Q: The surface in question spans a helix, several strands and loops of a DUF4258 domain-containing protein from an unclassified Hyphomicrobium. The binder covering it is a nanobody, and both chains are numbered sequentially, without antibody numbering.

Target: MEQTTFKAICELIAQRKVRVSAHAFARCSKRGILTTEVIFGAAVGSPIEDYPDYHVGPAVLVLQYDGTNLPIHALWGLEKGTTEPAVLVTVYRPDRDEWTPDFRTRRR

Starting nanobody: QVQLVESGGGSVQAGGSLRLSCAASGSTSSLFMMGWFRQAPGKEREGVAALTTLTDRTYYADSVKGRFTVSLDNAKNTVYLQMNSLKPEDTALYYCAAADSLTSRWDVPEKYDYWGQGTQVTVSA

The predicted pose of the binder on its target:
Amino acid sequence: MEQTTFKAICELIAQRKVRVSAHAFARCSKRGILTTEVIFGAAVGSPIEDYPDYHVGPAVLVLQYDGTNLPIHALWGLEKGTTEPAVLVTVYRPDRDEWTPDFRTRRR
Amino acid sequence: QVQLVESGGGSVQAGGSLRLSCAASGSTSSLFMMGWFRQAPGKEREGVAALTTLTDRTYYADSVKGRFTVSLDNAKNTVYLQMNSLKPEDTALYYCAAADSLTSRWDVPEKYDYWGQGTQVTVSA
Repeated sequence: MEQTTFKAICELIAQRKVRVSAHAFARCSKRGILTTEVIFGAAVGSPIEDYPDYHVGPAVLVLQYDGTNLPIHALWGLEKGTTEPAVLVTVYRPDRDEWTPDFRTRRR
Repeated sequence: QVQLVESGGGSVQAGGSLRLSCAASGSTSSLFMMGWFRQAPGKEREGVAALTTLTDRTYYADSVKGRFTVSLDNAKNTVYLQMNSLKPEDTALYYCAAADSLTSRWDVPEKYDYWGQGTQVTVSA
């Protein structure tokens, strides 16, 4: 089952079963990114890294674009032992010296 | 709001061992890289060891590979540095650091958002 976490995240978002972590909210506020744009942009985003064994619960890194069409990376997860909600764990703007120009692959 | 508190520093003779601890408190669920830096007098701060919390991948400076081991106890939010076969050139102030971003630039101090106050390690010949 490829991308099982991403599919679950998208289904939960469609059901409005979403939590924004305090950290993700703070990052969005500092960057002028609207959390609603991150939440509703996830379904048209691209999952780029998967973390099925993260100790907090499975997580997926998703390439999205904000309302000004700038790239963002959003880390979405599910807490261990739960089926909901989808958690927006963190958001950041990908650094070009760490990521290829399409923002999908790490340079090192 | 993250606070990092180092402990375990001290003095030891060459060939000895020390274990450093760094307890993280506060909003720790979003720390994705944790690691150790050191600074000796007259030298630049350098990365020693680090690990990513998403995958448990570890990183080491060439000068410490095979002698130092970084590890994480997720239940206690504590990162450790086991230092074996210590040499006088390992003498430095050791800092714990943590990043709340998904960087792989483990040895770049500017990528880290939170820093401890440092703990002194002194290795006598």

What holds them together?

A: Every structure and outcome here is a model's prediction, plausible but not verified by measurement. The nanobody's CDR1 and CDR2 loops lie against target residues including Y51, Y54 and L75. CDR3 reaches the target's helix at H23 and R27, and its acidic loop at D95, D97 and E98.

Q: Is the R105N candidate, changed in CDR3, predicted to bind more strongly?

A: Yes, it appears to. The arginine forms a salt bridge with target D97 and rests against E98. Asparagine instead hydrogen-bonds to target E98 and R108, while binder S104 gains a hydrogen bond to target R106 and binder D107 a salt bridge with R108. A short, neutral side chain probably suits this mix of charges better. R105N enters the working design.

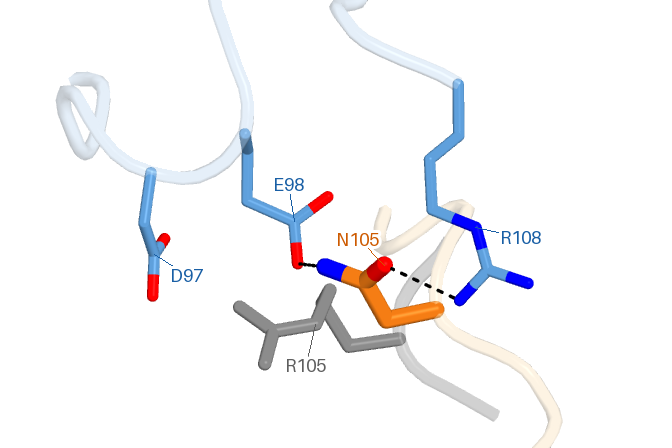
R105N near target D97, E98 and R108, with the old side chain gray, the new one orange and target residues blue. Only one of the repeated predictions is pictured each time, with dashes for its possible hydrogen bonds; the description keeps to bonds found in a majority of the models.

Q: In which direction does T55S, in CDR2, push predicted binding?

A: Upward, so it is kept. Threonine lies against target Y51, whereas serine has no steady contact. Losing a contact does not explain the gain, though dropping a methyl group may ease a tight fit.

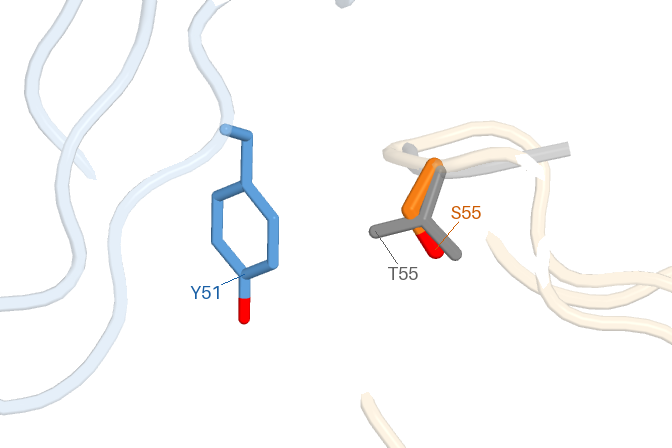
T55S beside target Y51.

Q: True or false: reversing the CDR3 substitution with N105R would outperform the working design.

A: False, it is predicted to bind far more weakly. The salt bridge with target D97 returns, but the hydrogen bonds to E98 and R108 go, along with binder S104's and D107's links to target R106 and R108. One ion pair seems a poor trade for that network.

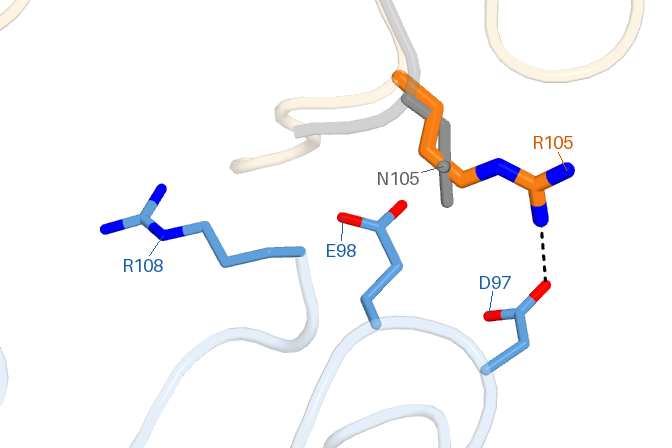
N105R near target D97, E98 and R108.

Q: Is L54M, in CDR2, expected to strengthen binding?

A: No, it appears to weaken it, so leucine stays. Both side chains nestle against target Y51, Y54 and L75, so the contacts offer no clear reason. Methionine's greater flexibility may make it costlier to hold in place.

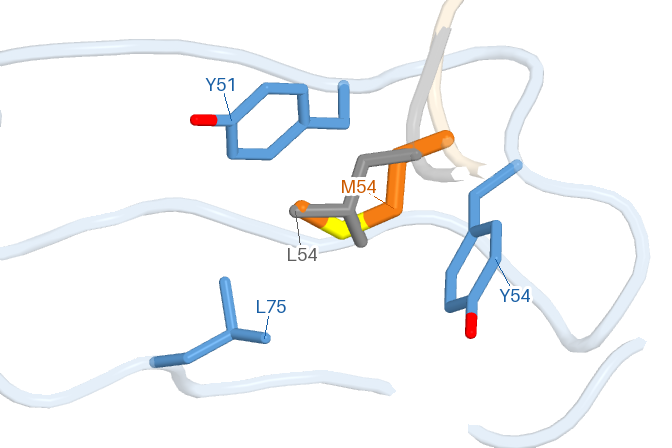
L54M among target Y51, Y54 and L75.

Q: Which way does T52D, also in CDR2, move predicted binding?

A: Upward, and it joins the working design. Neither side chain steadily touches the target, so the effect looks indirect. Binder S55 now meets target Y51, and binder R57 hydrogen-bonds to the backbone of target R108. Binder D100 trades packing on target H23 for a backbone hydrogen bond, while binder L102 loses one to target R106. Aspartate may help position its loop.

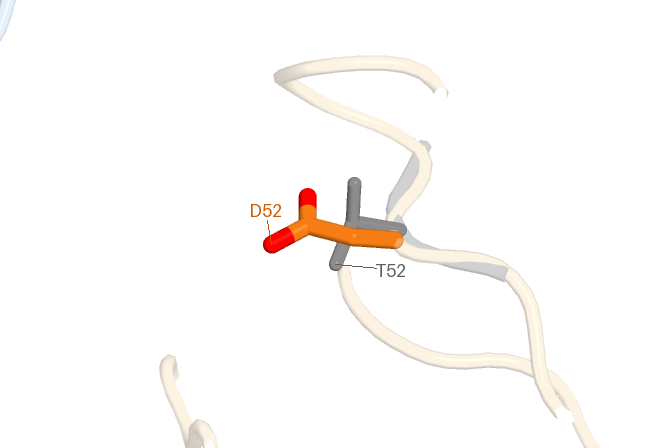
T52D, with no target residue close enough to draw.

Q: True or false: F32L, in CDR1, would beat the working design.

A: False, it is expected to fall far short. Phenylalanine covers L75, V89 and T90 on the target's strands, while leucine reaches only L75. New contacts elsewhere, including with the target's helix, apparently cannot replace the broad ring.

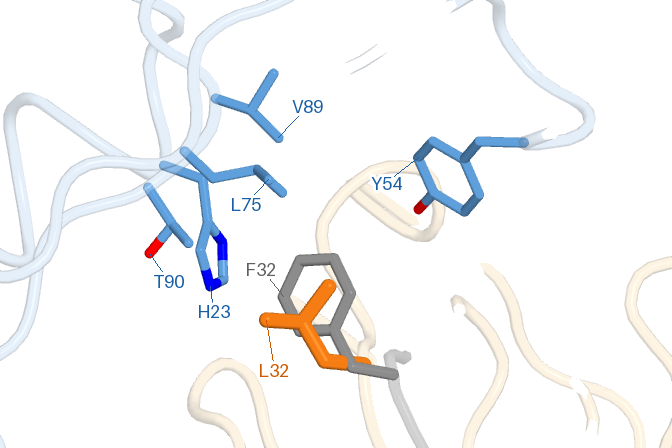
F32L near target L75, V89 and T90.

Q: With D52 now in the binder, is N105R predicted to bind more strongly?

A: No, again it appears much weaker. Asparagine hydrogen-bonds to target E98, R108 and the backbone of D97. Arginine swaps these for the D97 salt bridge, and binder R57 and S104 lose touch with target R108. Its length and positive charge probably sit badly beside that target arginine.

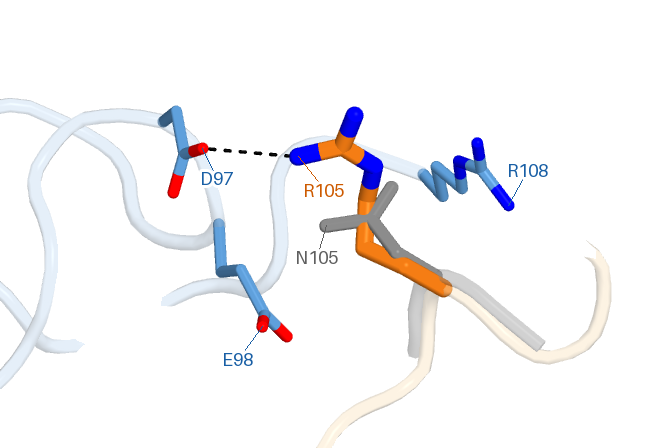
N105R alongside target D97, E98 and R108.

Q: Where does L54Y, in CDR2, send predicted binding?

A: Sharply downward. Leucine fits against target Y51, Y54 and L75, but the tyrosine candidate cannot be placed reliably on the target, so its contacts are unknown. The ring may be too bulky.

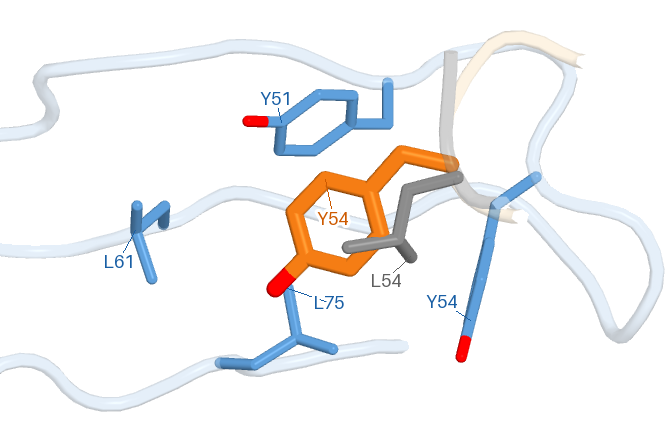
L54Y with target Y51, Y54, L61 and L75.

Q: True or false: S55I, next along CDR2, would outperform the working design.

A: False, it would be expected to bind far less well. Isoleucine touches target Y51 as serine does, but binder L54 loses target L75 and binder R57 loses target R108. Since serine also beats threonine, a branched side chain here plausibly displaces the loop.

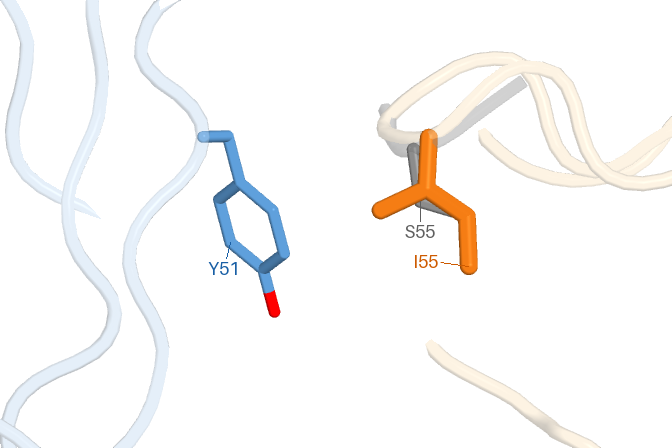
S55I beside target Y51.

Q: Does F32I, in CDR1, give stronger predicted binding?

A: No, much weaker. Isoleucine only grazes target L75 and loses V89 and T90, while polar contacts elsewhere rearrange. As with leucine, being hydrophobic seems insufficient without the ring's reach.

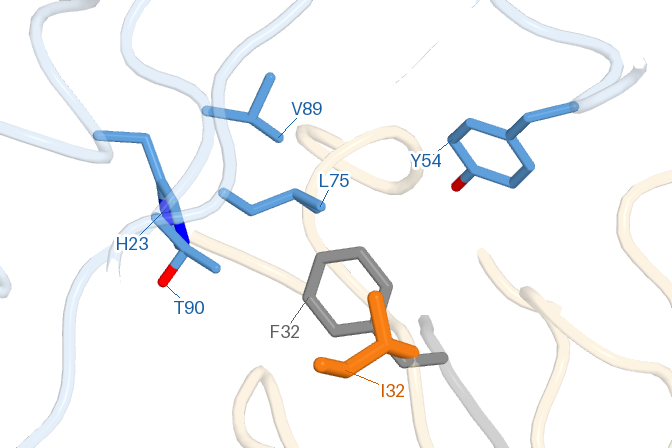
F32I near target L75, V89 and T90.

Q: In which direction does S104Y, in CDR3, push modelled binding?

A: Steeply downward. Serine hydrogen-bonds to target E98 and R106 and lies against R108. Tyrosine keeps those hydrogen bonds, adds others to target E49 and R108, and leans on W99 and R106. Binder R57 loses its bond to target R108, but the contacts hardly explain so large a drop. Accommodating the ring may strain the interface.

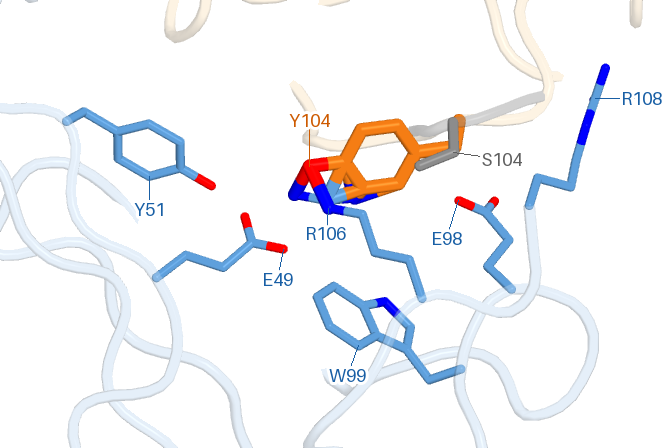
S104Y among target E49, E98, W99, R106 and R108.

Q: True or false: R57W, in CDR2, would improve on the working design.

A: False, it is predicted to underperform. Arginine hydrogen-bonds to the backbone of target R108, whereas tryptophan finds no lasting partner. Binder S55 also slips off target Y51. A long hydrogen-bond donor seems more useful here than aromatic bulk.

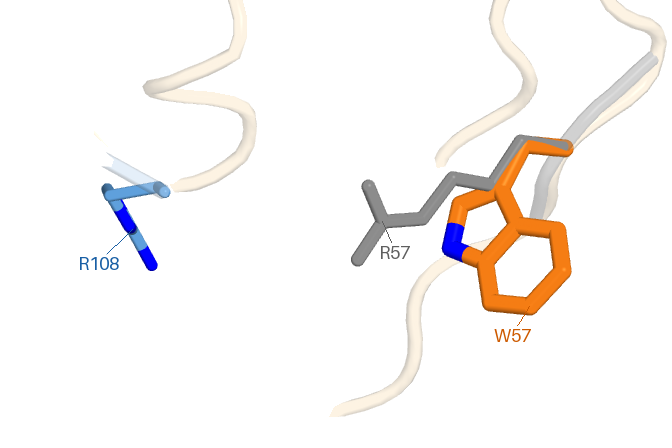
R57W near target R108.

Q: Is the D107L candidate, changed in CDR3, predicted to bind more tightly?

A: No, it appears far weaker. Aspartate forms a salt bridge with target R108, which leucine cannot replace. Binder R57 and S104 also lose hydrogen bonds to target R108 and R106, suggesting that the ion pair steadies its surroundings.

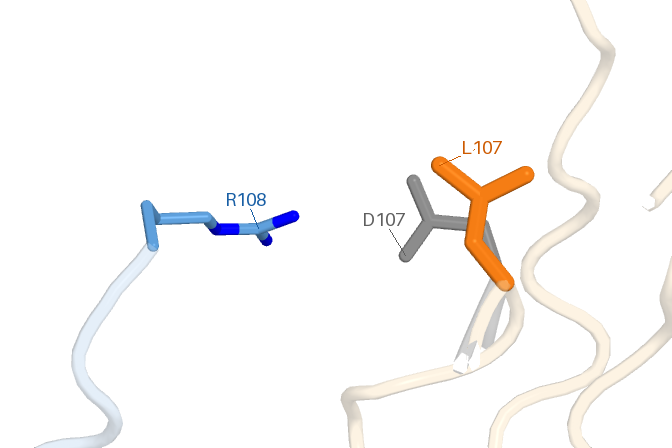
D107L near target R108.

Q: Which way does K111Q, in CDR3, shift predicted binding?

A: Far downward. Lysine forms salt bridges with target D95, D97 and E98, while neutral glutamine merely brushes E98. This acidic cluster evidently favors a positive charge here.

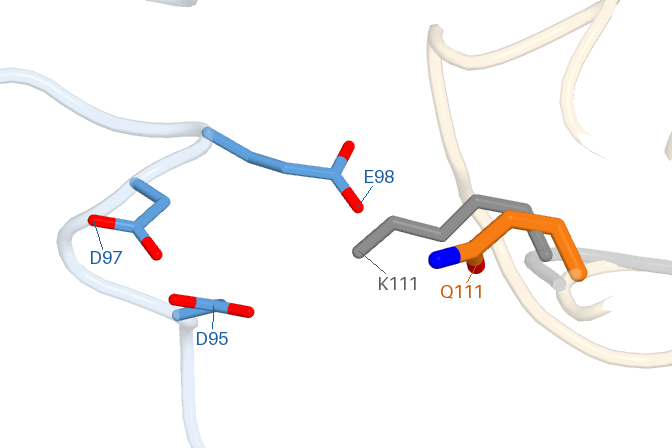
K111Q by target D95, D97 and E98.

Q: True or false: S101T, in CDR3, would outdo the working design.

A: False, the two are predicted to roughly tie, and serine stays. Either residue only skims target R27, so the extra methyl group probably has little to gain or disturb.

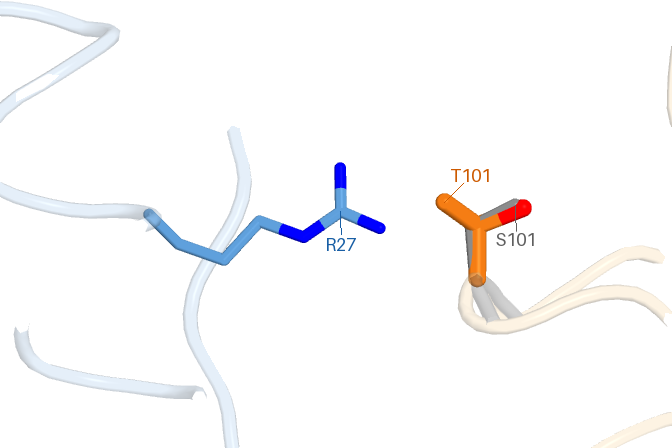
S101T near target R27.

Q: Is D107Q, in CDR3, expected to bind more strongly?

A: No, it appears much weaker. The salt bridge with target R108 disappears, glutamine makes no steady contact, and binder R57 and S104 lose R108 too. With both polar and hydrophobic replacements faring poorly, the negative charge is probably what matters.

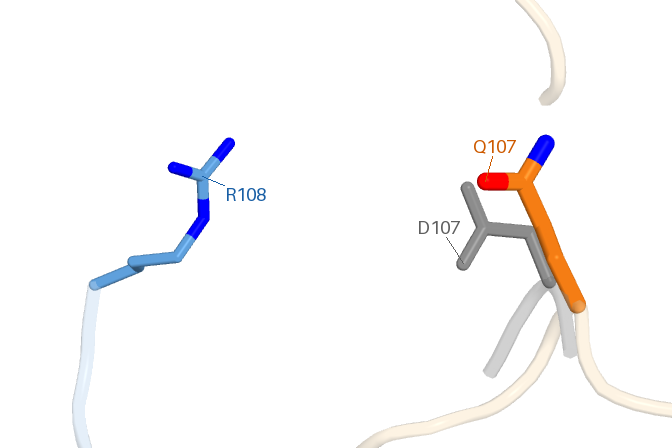
D107Q near target R108.

Q: Which design comes out best overall?

A: The one carrying T52D, T55S and R105N. It has a confidently modelled interface and is predicted to bind far more strongly than the starting nanobody.

Final sequence: QVQLVESGGGSVQAGGSLRLSCAASGSTSSLFMMGWFRQAPGKEREGVAALDTLSDRTYYADSVKGRFTVSLDNAKNTVYLQMNSLKPEDTALYYCAAADSLTSNWDVPEKYDYWGQGTQVTVSA

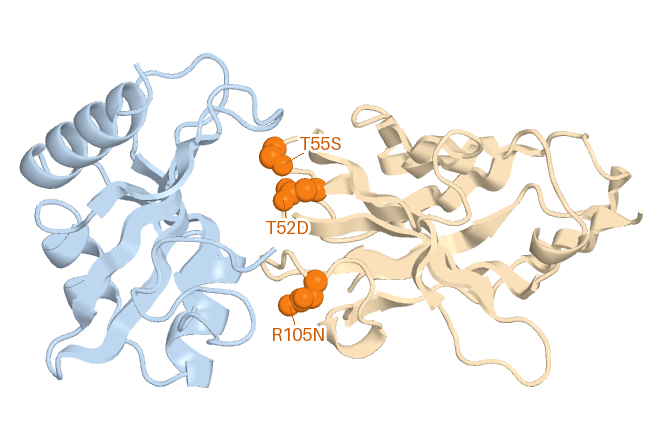
The final complex, with the target pale blue, the binder pale orange and side chains that differ from the start as orange spheres.

Q: What does this target want from a binder?

A: The predictions favor a close hydrophobic fit alongside well-placed charges. Binder F32 lays an aromatic ring across target L75, V89 and T90, and binder L54 fits against target Y51, Y54 and L75. Binder K111 offers a positive charge to the target's acidic loop, and binder D107 a negative one to target R108. Small polar side chains at binder 104 and 105 link target E98 with R106 and R108. In CDR2, the predictions prefer serine at 55, arginine at 57 and, apparently indirectly, aspartate at 52. Binder D100 and L102 also contact the target, but no substitution tests them.

In the binder, the predictions argue against smaller aliphatic residues at 32, methionine or tyrosine at 54, branching at 55, large rings at 57 or 104, arginine at 105, and removing the charge at 107 or 111.